The starting design is a 94-residue minibinder that rests its first and third helices against a fungal rhodanese domain-containing protein, whose sequence here may be just one domain.

Target: MANVSDLKYITVATLREWLKKGKSASNDKFAIVDVRDSDYAGGHIKGCLHFPSGNFYNSLSELKDTLVQRNARDVVIHCAMSQSRAPKAALTFMKETAGLEHPFRVWVLKGGFTKWVMEYGEDSEVTEDYDRRFWDDDY

Starting design: EREEFYFEFIRAYLELLIDAAEYAKNRDPELAKEAEEIIEGAREILSSPLFENESAEFKFKLNGEEREYTLKEFYRARRQFRIELRRFYRRVNR

Predicted starting complex, target first:
């Protein structure tokens, strides 16, 4: 059964490379799942799926169907800091998708969106809806 | 549109504060009671009918001092609130 020691992490630099290539390091399709709740403001990673952590368990069926339809093999999960909500969501996802005919490689985005936005927030090729008012305090 | 921004900003801050406090509660027993009080206070603000009132004032602690802030006053102090929040995360993360 999945536990915290099974979590794998991906850096913002590596995920940016996946976005540029359109494929993961394994040459597979991937998806980005943002589990931020009301703090989903100020921008988000281009093309991410928004599945808030407050209802994550109840929305898992919908998420699984979406990922299968897209043939996504790599799933990158993140929240604002990737310290609490994203690791928990990743564990839940791994537990609830174990044994499926469509296996997933699950990753937590190290540093979360706050790390992403500091590095790539103003790059519209990889960040959508950037609002500097949320971030312009030298974050 | 401008008023909606202030609500969005403080809502995002309170959610991050809850996240930081939940994390701290699970890793530092000495902070557990304080973390619970922070979580309860933040959730009470987020669920209050008064939260959507632009003129409402809410109690926030900054540099050890608790004061009441309007949403606009909170936004003006955003740099200091982010510094305080980030210090909290850094203490429990490393």
């Amino acid at each position: 059964m999945a536990n915290v020691s099974d979590l794998k992490y991906i850096t913002v630099a590596t995920l940016r490379e996946w976005l540029k290539k359109g494929k993961s390091a394994s040459n597979d399709k991937f998806a980005i799942v943002d589990v931020r709740d009301s703090d989903y403001a100020g921008g988000h990673i281009k093309g991410c799926l928004h599945f808030p952590s407050g209802n994550f368990y109840n929305s898992l069926s919908e998420l699984k169907d979406t990922l299968v339809q897209r043939n996504a093999r790599d799933v990158v999960i993140h929240c604002a800091m990737s310290q609490s909500r994203a690791p928990k969501a990743a564990l839940t996802f791994m537990k609830e998708t174990a044994g499926l005919e469509h296996p997933f490689r699950v990753w937590v985005l190290k540093g979360g969106f706050t790390k992403w936005v500091m590095e790539y927030g103003e790059d519209s090729e990889v960040t959508e809806d950037y609002d500097r008012r949320f971030w312009d305090d030298d974050y | 549109e401008r008023e909606e921004f202030y609500f969005e900003f403080i809502r995002a801050y309170l959610e991050l504060l809850i996240d930081a406090a939940e994390y701290a509660k699970n890793r530092d027993p000495e902070l557990a009671k304080e973390a619970e009080e922070i979580i309860e206070g933040a959730r009470e603000i987020l669920s209050s009918p008064l939260f959507e009132n632009e003129s409402a004032e809410f109690k926030f602690k900054l540099n050890g001092e608790e004061r009441e802030y309007t949403l606009k006053e909170f936004y003006r102090a955003r740099r200091q609130f982010r510094i305080e929040l980030r210090r909290f995360y850094r203490r429990v993360n490393r």

On the binder's first helix, Phe5 and Phe9 lie against target Phe134, while Arg11, Ala12 and Glu15 face the target's Asp37–Ser38–Asp39 loop. Farther along, Asp19 forms a salt bridge with target Arg85. The third helix sets Tyr75, Arg78, Arg79 and Arg82 along the target's acid-rich tail, from Arg133 onward, and Tyr89 against target Met81 and Gln83.

All structures and binding effects here are computed, and only experiments could confirm them. Each variant mutates the binder and is compared with the parent sequence, the best design up to that point.

## Variant 1

Q: Binder Phe9 touches target Phe134, Glu15 hydrogen-bonds to Ser38 near the like-charged Asp37, and Arg79 pairs with Asp138. What does Phe9→His + Glu15→Gln + Arg79→Phe do?

A: It ranks far worse, with no reliable placement on the target. Losing hydrophobic packing and a salt bridge may outweigh any relief of charge repulsion.

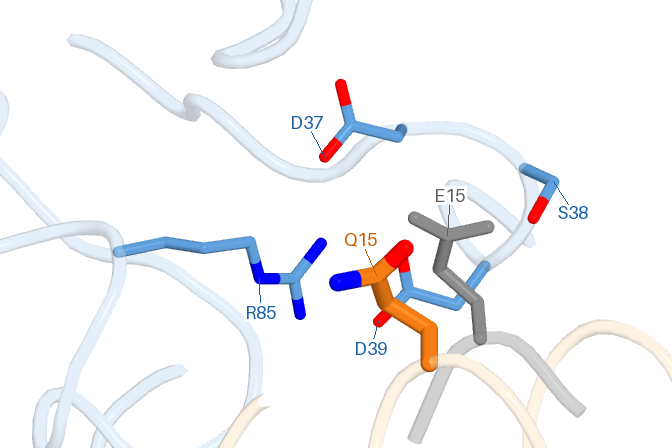
Glu15→Gln near target Asp37, Ser38 and Asp39, with the old side chain gray, the new one orange and target residues blue. In every panel, a dashed line is a polar contact in that particular model; only those that persist from model to model count as bonds in the text.

## Variant 2

Q: Binder Ala12 sits against target Asp39, Asp19 pairs with Arg85, and Arg82 holds Asp137 and the Phe134 backbone. How does Ala12→Arg + Asp19→Tyr + Arg82→Phe fare?

A: Predicted binding is far weaker, and the docking becomes uncertain. Aromatic rings cannot replace the salt bridges, and arginine may crowd alanine's space.

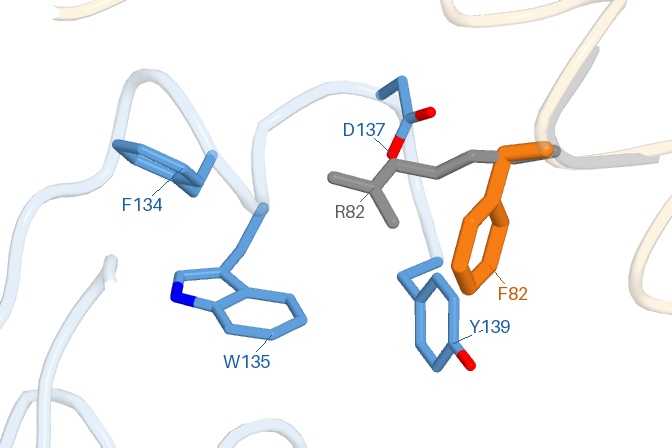
Arg82→Phe, overlaid on the parent's pose, near target Phe134 and Asp137.

## Variant 3

Q: Binder Phe5 lies against target Arg133 and Phe134, while Ala12 and Glu15 meet Asp39. What follows from Phe5→Gln + Ala12→Arg + Glu15→Lys?

A: The variant falls far behind in the prediction, with no dependable pose. Positive charges might seem suited to an acidic loop, but their bulk, or the missing ring, may cancel any attraction.

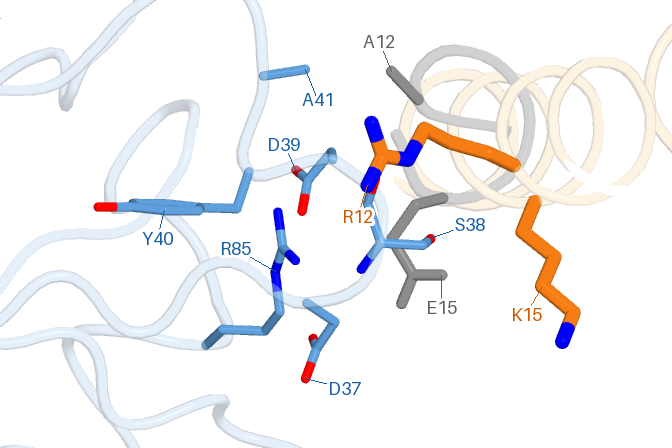
Glu15→Lys and Ala12→Arg beside target Asp37, Ser38 and Asp39.

## Variant 4

Q: Binder Phe9 contacts target Phe134, Asp19 pairs with Arg85, and Tyr89 covers Met81 and Gln83. Where does Phe9→Asn + Asp19→Gln + Tyr89→Lys rank?

A: Far worse than the parent sequence, and its position is unresolved. Widely separated contacts change together, so no single mutation can be blamed.

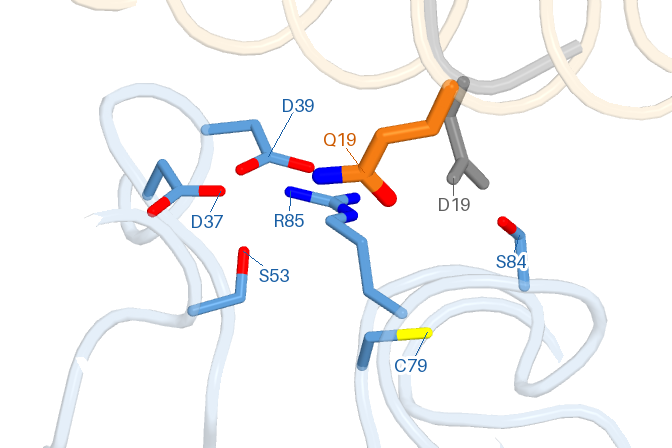
Asp19→Gln, overlaid on the parent's pose, near target Ser84 and Arg85.

## Variant 5

Q: Binder Leu16 only grazes target Asp39, Ala80 and Arg85. What happens with Leu16→Gln?

A: Predicted binding is stronger. Gln16 settles against Asp39 and Ala80, and its amide probably suits these partly charged surroundings better than leucine's hydrocarbon. This variant becomes the parent sequence.

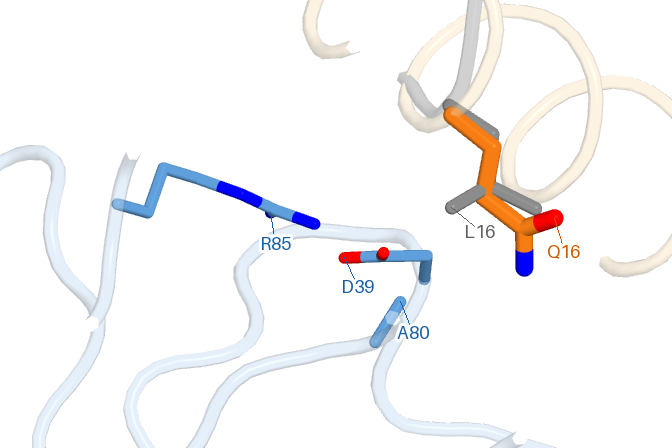
Leu16→Gln among target Asp39, Ala80 and Arg85.

## Variant 6

Q: Binder Arg78 now lies against target Asp137 and hydrogen-bonds to the backbone of Asp136, Asp137 and Tyr139. What is the effect of Arg78→Lys?

A: It ranks worse. Lys78 still touches Asp137, but the backbone bonds disappear. Lysine keeps the charge without arginine's broad spread of hydrogen-bond donors, which likely explains the loss.

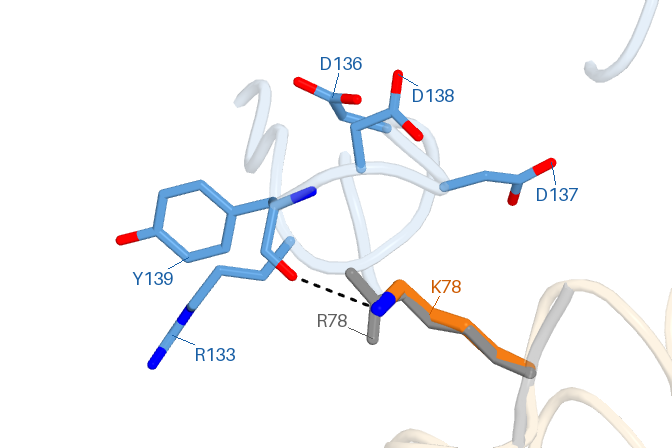
Arg78→Lys beside target Asp136, Asp137 and Tyr139.

## Variant 7

Q: Binder Glu15 sits near target Asp37 and bonds to Ser38, Asn26 has no lasting partner, and Arg78 holds the tail's backbone. How does Glu15→Thr + Asn26→Glu + Arg78→Lys compare?

A: It comes out ahead in the prediction, and all three mutations carry forward. Thr15 rests on target Ser38 and Asp39 without the charge repulsion, Glu26 forms a salt bridge with Lys88, and Lys78 bonds to the Tyr139 backbone. Since Arg78→Lys loses ground alone, the gain probably comes from one or both of the others.

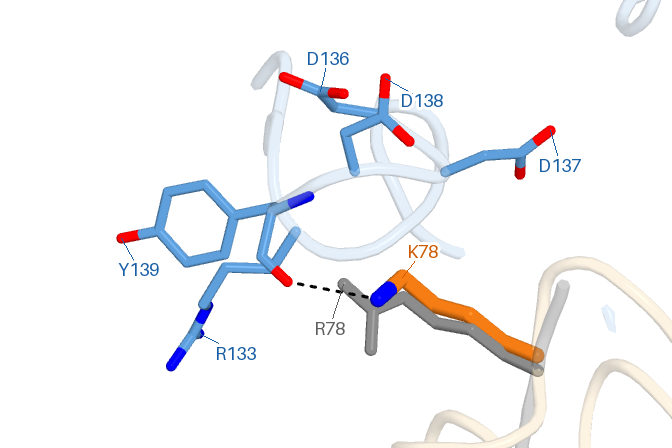
Arg78→Lys near target Asp137 and Tyr139.

## Variant 8

Q: Binder Phe5 rests on target Arg133 and Phe134. What does Phe5→Glu change?

A: The ranking is about level, and the parent sequence stays. Glu5 forms a salt bridge with Arg133. That gain may be offset by the lost ring, by binder Lys78 releasing the tail, and by binder Arg2 and Glu8 approaching like charges on target Arg133 and Asp131.

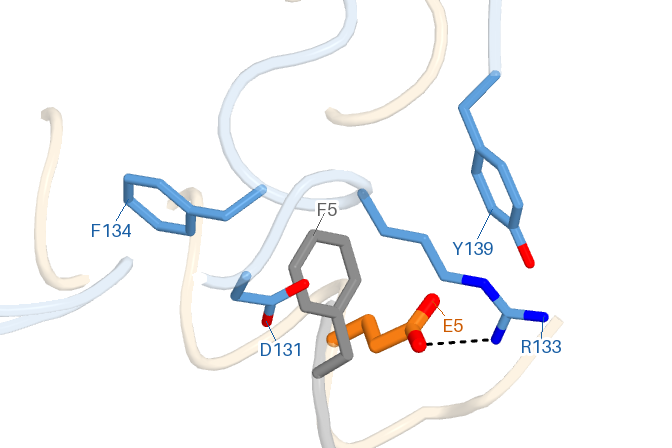
Phe5→Glu near target Asp131, Arg133 and Phe134.

## Variant 9

Q: Binder Phe5 and Tyr75 both contact target Arg133, Tyr75 also bonding to its backbone, and Arg11 touches Ser38. How does Phe5→Val + Arg11→Lys + Tyr75→His do?

A: Predicted binding is weaker. Lys11 keeps the Ser38 contact, but Val5 scarcely reaches Arg133 and His75 has no stable partner. The shorter side chains probably loosen the hold on Arg133, despite new contacts from binder Phe9, Ala12 and Tyr13.

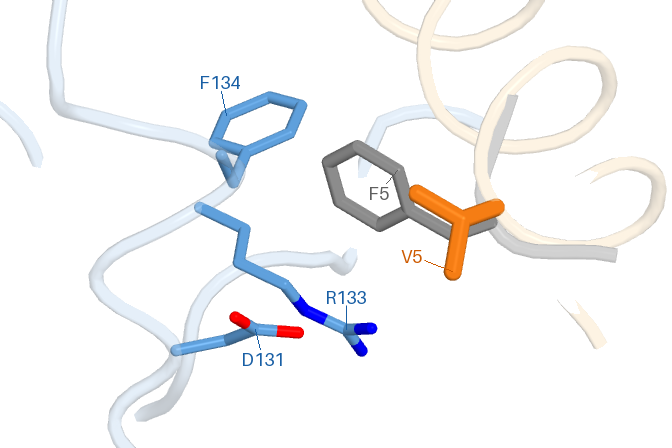
Phe5→Val beside target Arg133 and Phe134.

## Variant 10

Q: Binder Thr15 meets target Ser38 and Asp39, Gln16 meets Asp39 and Ala80, and Tyr89 covers Met81 and Gln83. What comes of Thr15→Phe + Gln16→Arg + Tyr89→Asp?

A: The variant ranks far worse. Phe15 reaches target Asp37 and Arg16 reaches Trp135, but Asp89 hardly meets its neighbors. The binder also loses its Tyr23 contact with Ser84 and its Glu26 salt bridge with Lys88, suggesting that this end of the interface loosens.

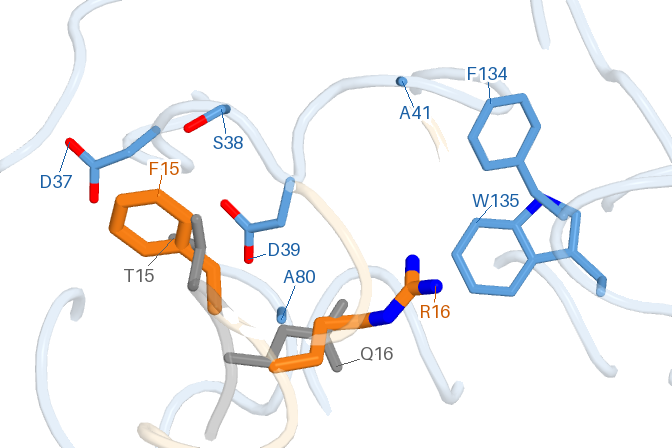
Gln16→Arg and Thr15→Phe near target Asp37, Asp39, Ala80 and Trp135.

## Variant 11

Q: Binder Glu8 lies against target Phe134. How does Glu8→Trp fare?

A: It comes out far behind in the prediction. Trp8 only brushes Phe134, so adjacent aromatic residues need not stack. The contacts do not explain so large a drop.

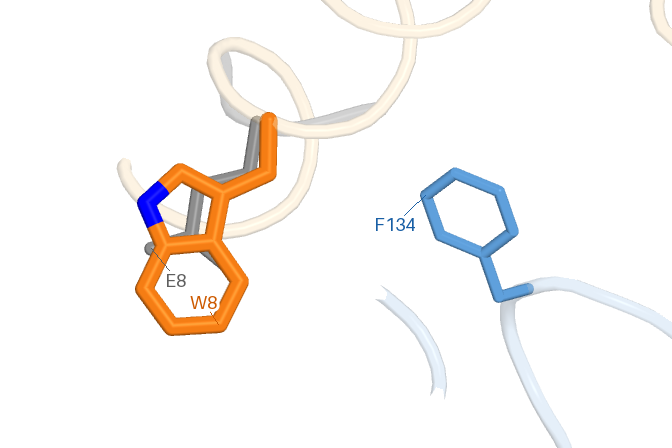
Glu8→Trp beside target Phe134.

## Variant 12

Q: Binder Arg11 leans on target Ser38. What does Arg11→Ala do?

A: Predicted binding is weaker. Ala11 barely reaches Ser38, and removing a positive charge near the acidic loop may also cost something.

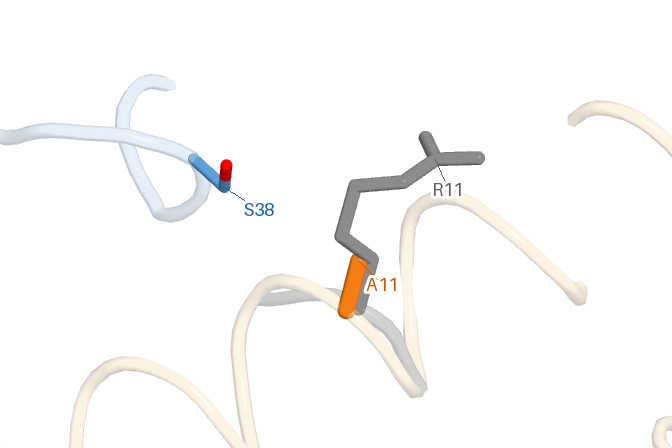
Arg11→Ala beside target Ser38.

## Variant 13

Q: Binder Phe5 contacts target Arg133 and Phe134, while Asp19 and Glu26 pair with Arg85 and Lys88. Where does Phe5→Leu + Asp19→Gln + Glu26→Asn land?

A: It ranks worse. Leu5 keeps the packing and adds target Tyr139, but Gln19 merely touches Arg85 and Asn26 lets go of Lys88. Binder Arg82 also loses its salt bridge with Asp137. The missing charge pairs are the likeliest cause.

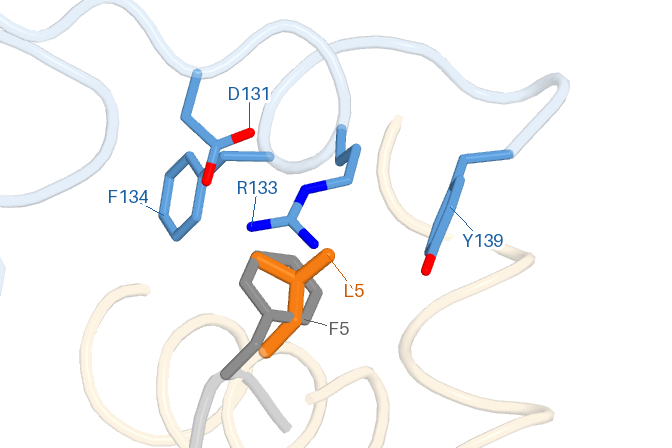
Phe5→Leu among target Arg133, Phe134 and Tyr139.

## Variant 14

Q: Binder Phe9 sits against target Phe134. What follows from Phe9→Trp?

A: The prediction puts it behind the parent sequence. Trp9 keeps the contact and adds a hydrogen bond to the Phe134 backbone. However, binder Tyr75 loses its bond to Arg133, and Lys78 trades Asp137 and Tyr139 for Asp136. The larger ring may disturb the fit of the target's tail.

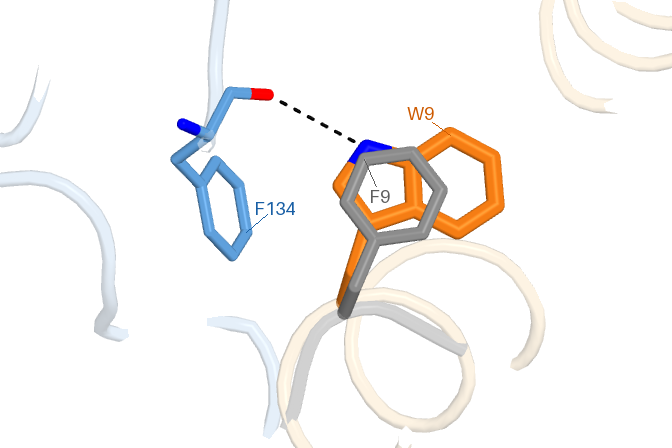
Phe9→Trp beside target Phe134.

## Variant 15

Q: Binder Arg11 and Thr15 touch target Ser38, and Arg79 lies on Asp137 while pairing with Asp138. How does Arg11→Val + Thr15→Phe + Arg79→Gly compare?

A: Predicted binding is far weaker. Val11 and Phe15 both contact the target's acidic loop, but Gly79 loses the salt bridge and most contact with Asp137. Glycine may also destabilize the helix, and a hydrophobic ring may suit the loop poorly.

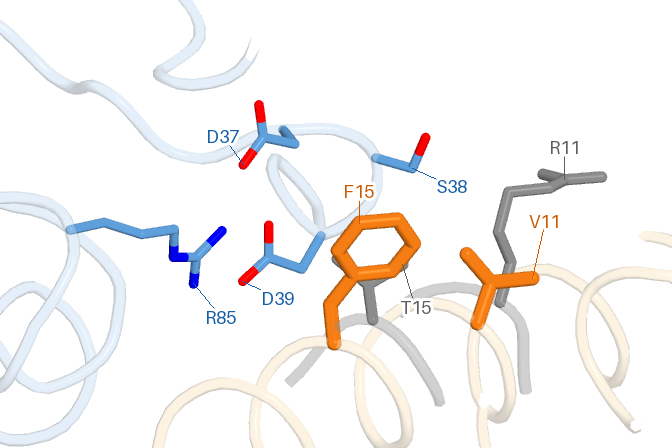
Thr15→Phe and Arg11→Val near target Asp37, Ser38 and Asp39.

## Variant 16

Q: Binder Phe5 contacts target Arg133 and Phe134, Arg11 touches Ser38, and Asp19 pairs with Arg85. What is the effect of Phe5→Glu + Arg11→Lys + Asp19→Ser?

A: It ranks far worse, and no convincing pose emerges. Phe5→Glu alone is about neutral in this parent sequence, so suspicion falls on the other mutations, especially the loss of Asp19's charge.

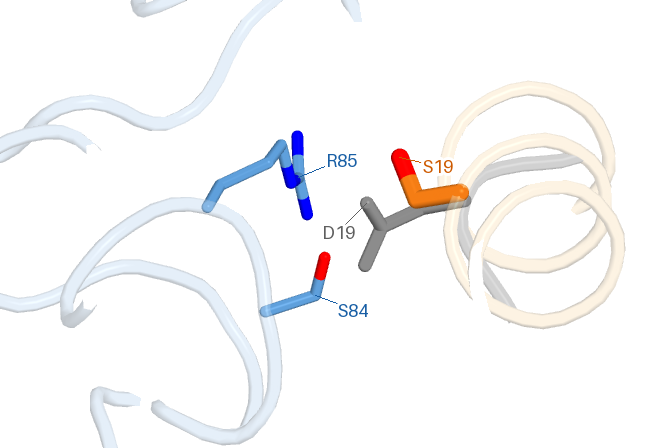
Asp19→Ser, overlaid on the parent's pose, near target Ser84 and Arg85.

## Variant 17

Q: Binder Glu8 touches target Phe134, Asp19 pairs with Arg85, and Tyr89 covers Met81 and Gln83. How does Glu8→Asp + Asp19→Glu + Tyr89→Phe do?

A: Although each mutation is conservative, the variant falls far behind in the prediction. Asp8 still touches Phe134, and Glu19 keeps the salt bridge while adding contacts with target Ser84 and the Arg85 backbone. Phe89 loses Met81, but these changes do not clearly account for the drop.

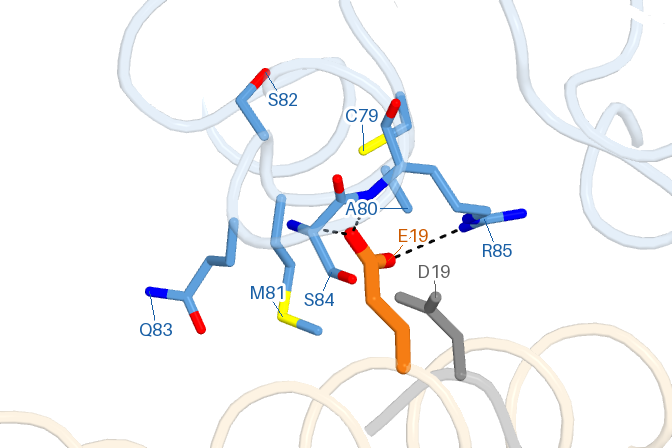
Asp19→Glu beside target Ser84 and Arg85.

## Variant 18

Q: Binder Glu1 and Arg2 have no lasting target contacts, and Arg86 only skims target Asp137. What happens with Glu1→Met + Arg2→Ser + Arg86→Phe?

A: Predicted binding is stronger, making this the parent sequence. Met1 lies against target Arg133 and Tyr139, Phe86 rests on Met81, and Ser2 stays free, though binder Tyr23 loses Gln83. New hydrophobic packing from underused positions plausibly explains the gain, but the mutations are not tested separately.

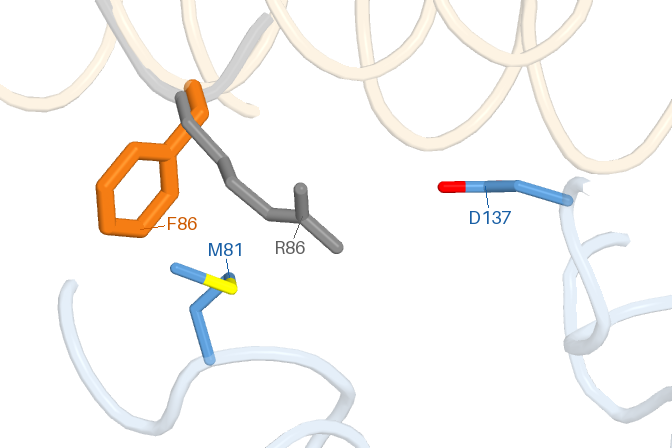
Arg86→Phe near target Met81 and Asp137.

## Variant 19

Q: Binder Phe5 touches target Arg133 and Phe134, with Met1 now also on Arg133. How does Phe5→Glu fare in this setting?

A: This time it ranks worse. Glu5 again pairs with Arg133, but binder Met1 loses Tyr139, Tyr75 releases Arg133, and Glu8 nears the like-charged Asp131. The ring may now support a cluster of contacts, making it costlier to replace than in variant 8.

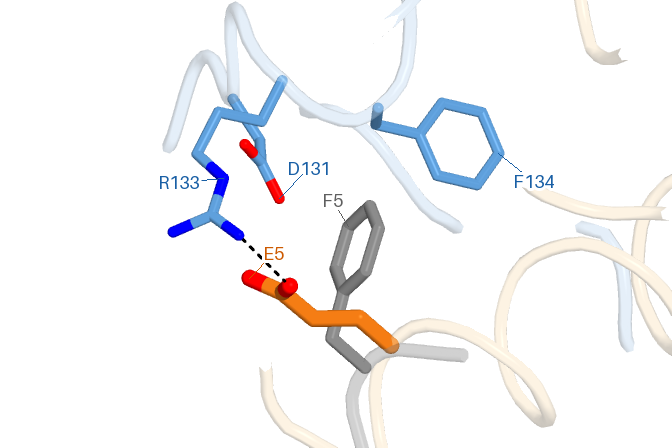
Phe5→Glu beside target Asp131, Arg133 and Phe134.

## What the target favors

The best design is variant 18, which ranks far better than the start and has a confidently predicted interface. It carries Glu1→Met + Arg2→Ser + Glu15→Thr + Leu16→Gln + Asn26→Glu + Arg78→Lys + Arg86→Phe.

Final design: MSEEFYFEFIRAYLTQLIDAAEYAKERDPELAKEAEEIIEGAREILSSPLFENESAEFKFKLNGEEREYTLKEFYRAKRQFRIELFRFYRRVNR

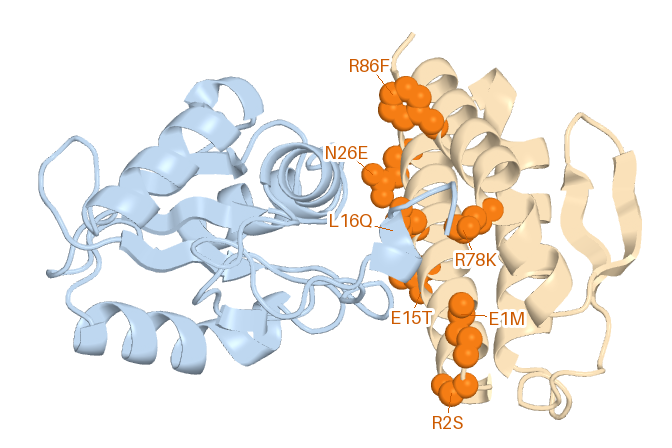
The final complex, with the target pale blue, the binder pale orange and side chains that differ from the start as orange spheres.

The predictions favor hydrophobic and aromatic packing in two places. Binder Met1, Phe5, Phe9 and Tyr75 gather around target Arg133, Phe134 and Tyr139, while Phe86 and Tyr89 cover target Met81. Beside the target's Asp37–Asp39 loop, they favor a small Ala12, neutral polar Thr15 and Gln16, and a long Arg11 reaching Ser38.

Elsewhere they favor complementary charge: binder Asp19 and Glu26 opposite target Arg85 and Lys88, and basic residues at binder positions 78, 79 and 82 along the acidic tail. Lys78 is carried along, but arginine ranks better in the only direct comparison. Many of these preferences rest on combined mutations and remain tentative.

The predictions discourage tryptophan at binder positions 8 and 9, alanine at 11, and glutamate at 5 once the final cluster is in place. Less directly, they argue against extra bulk at 12 and 15, and against replacing Asp19 or Tyr89, since every variant that does so ranks worse.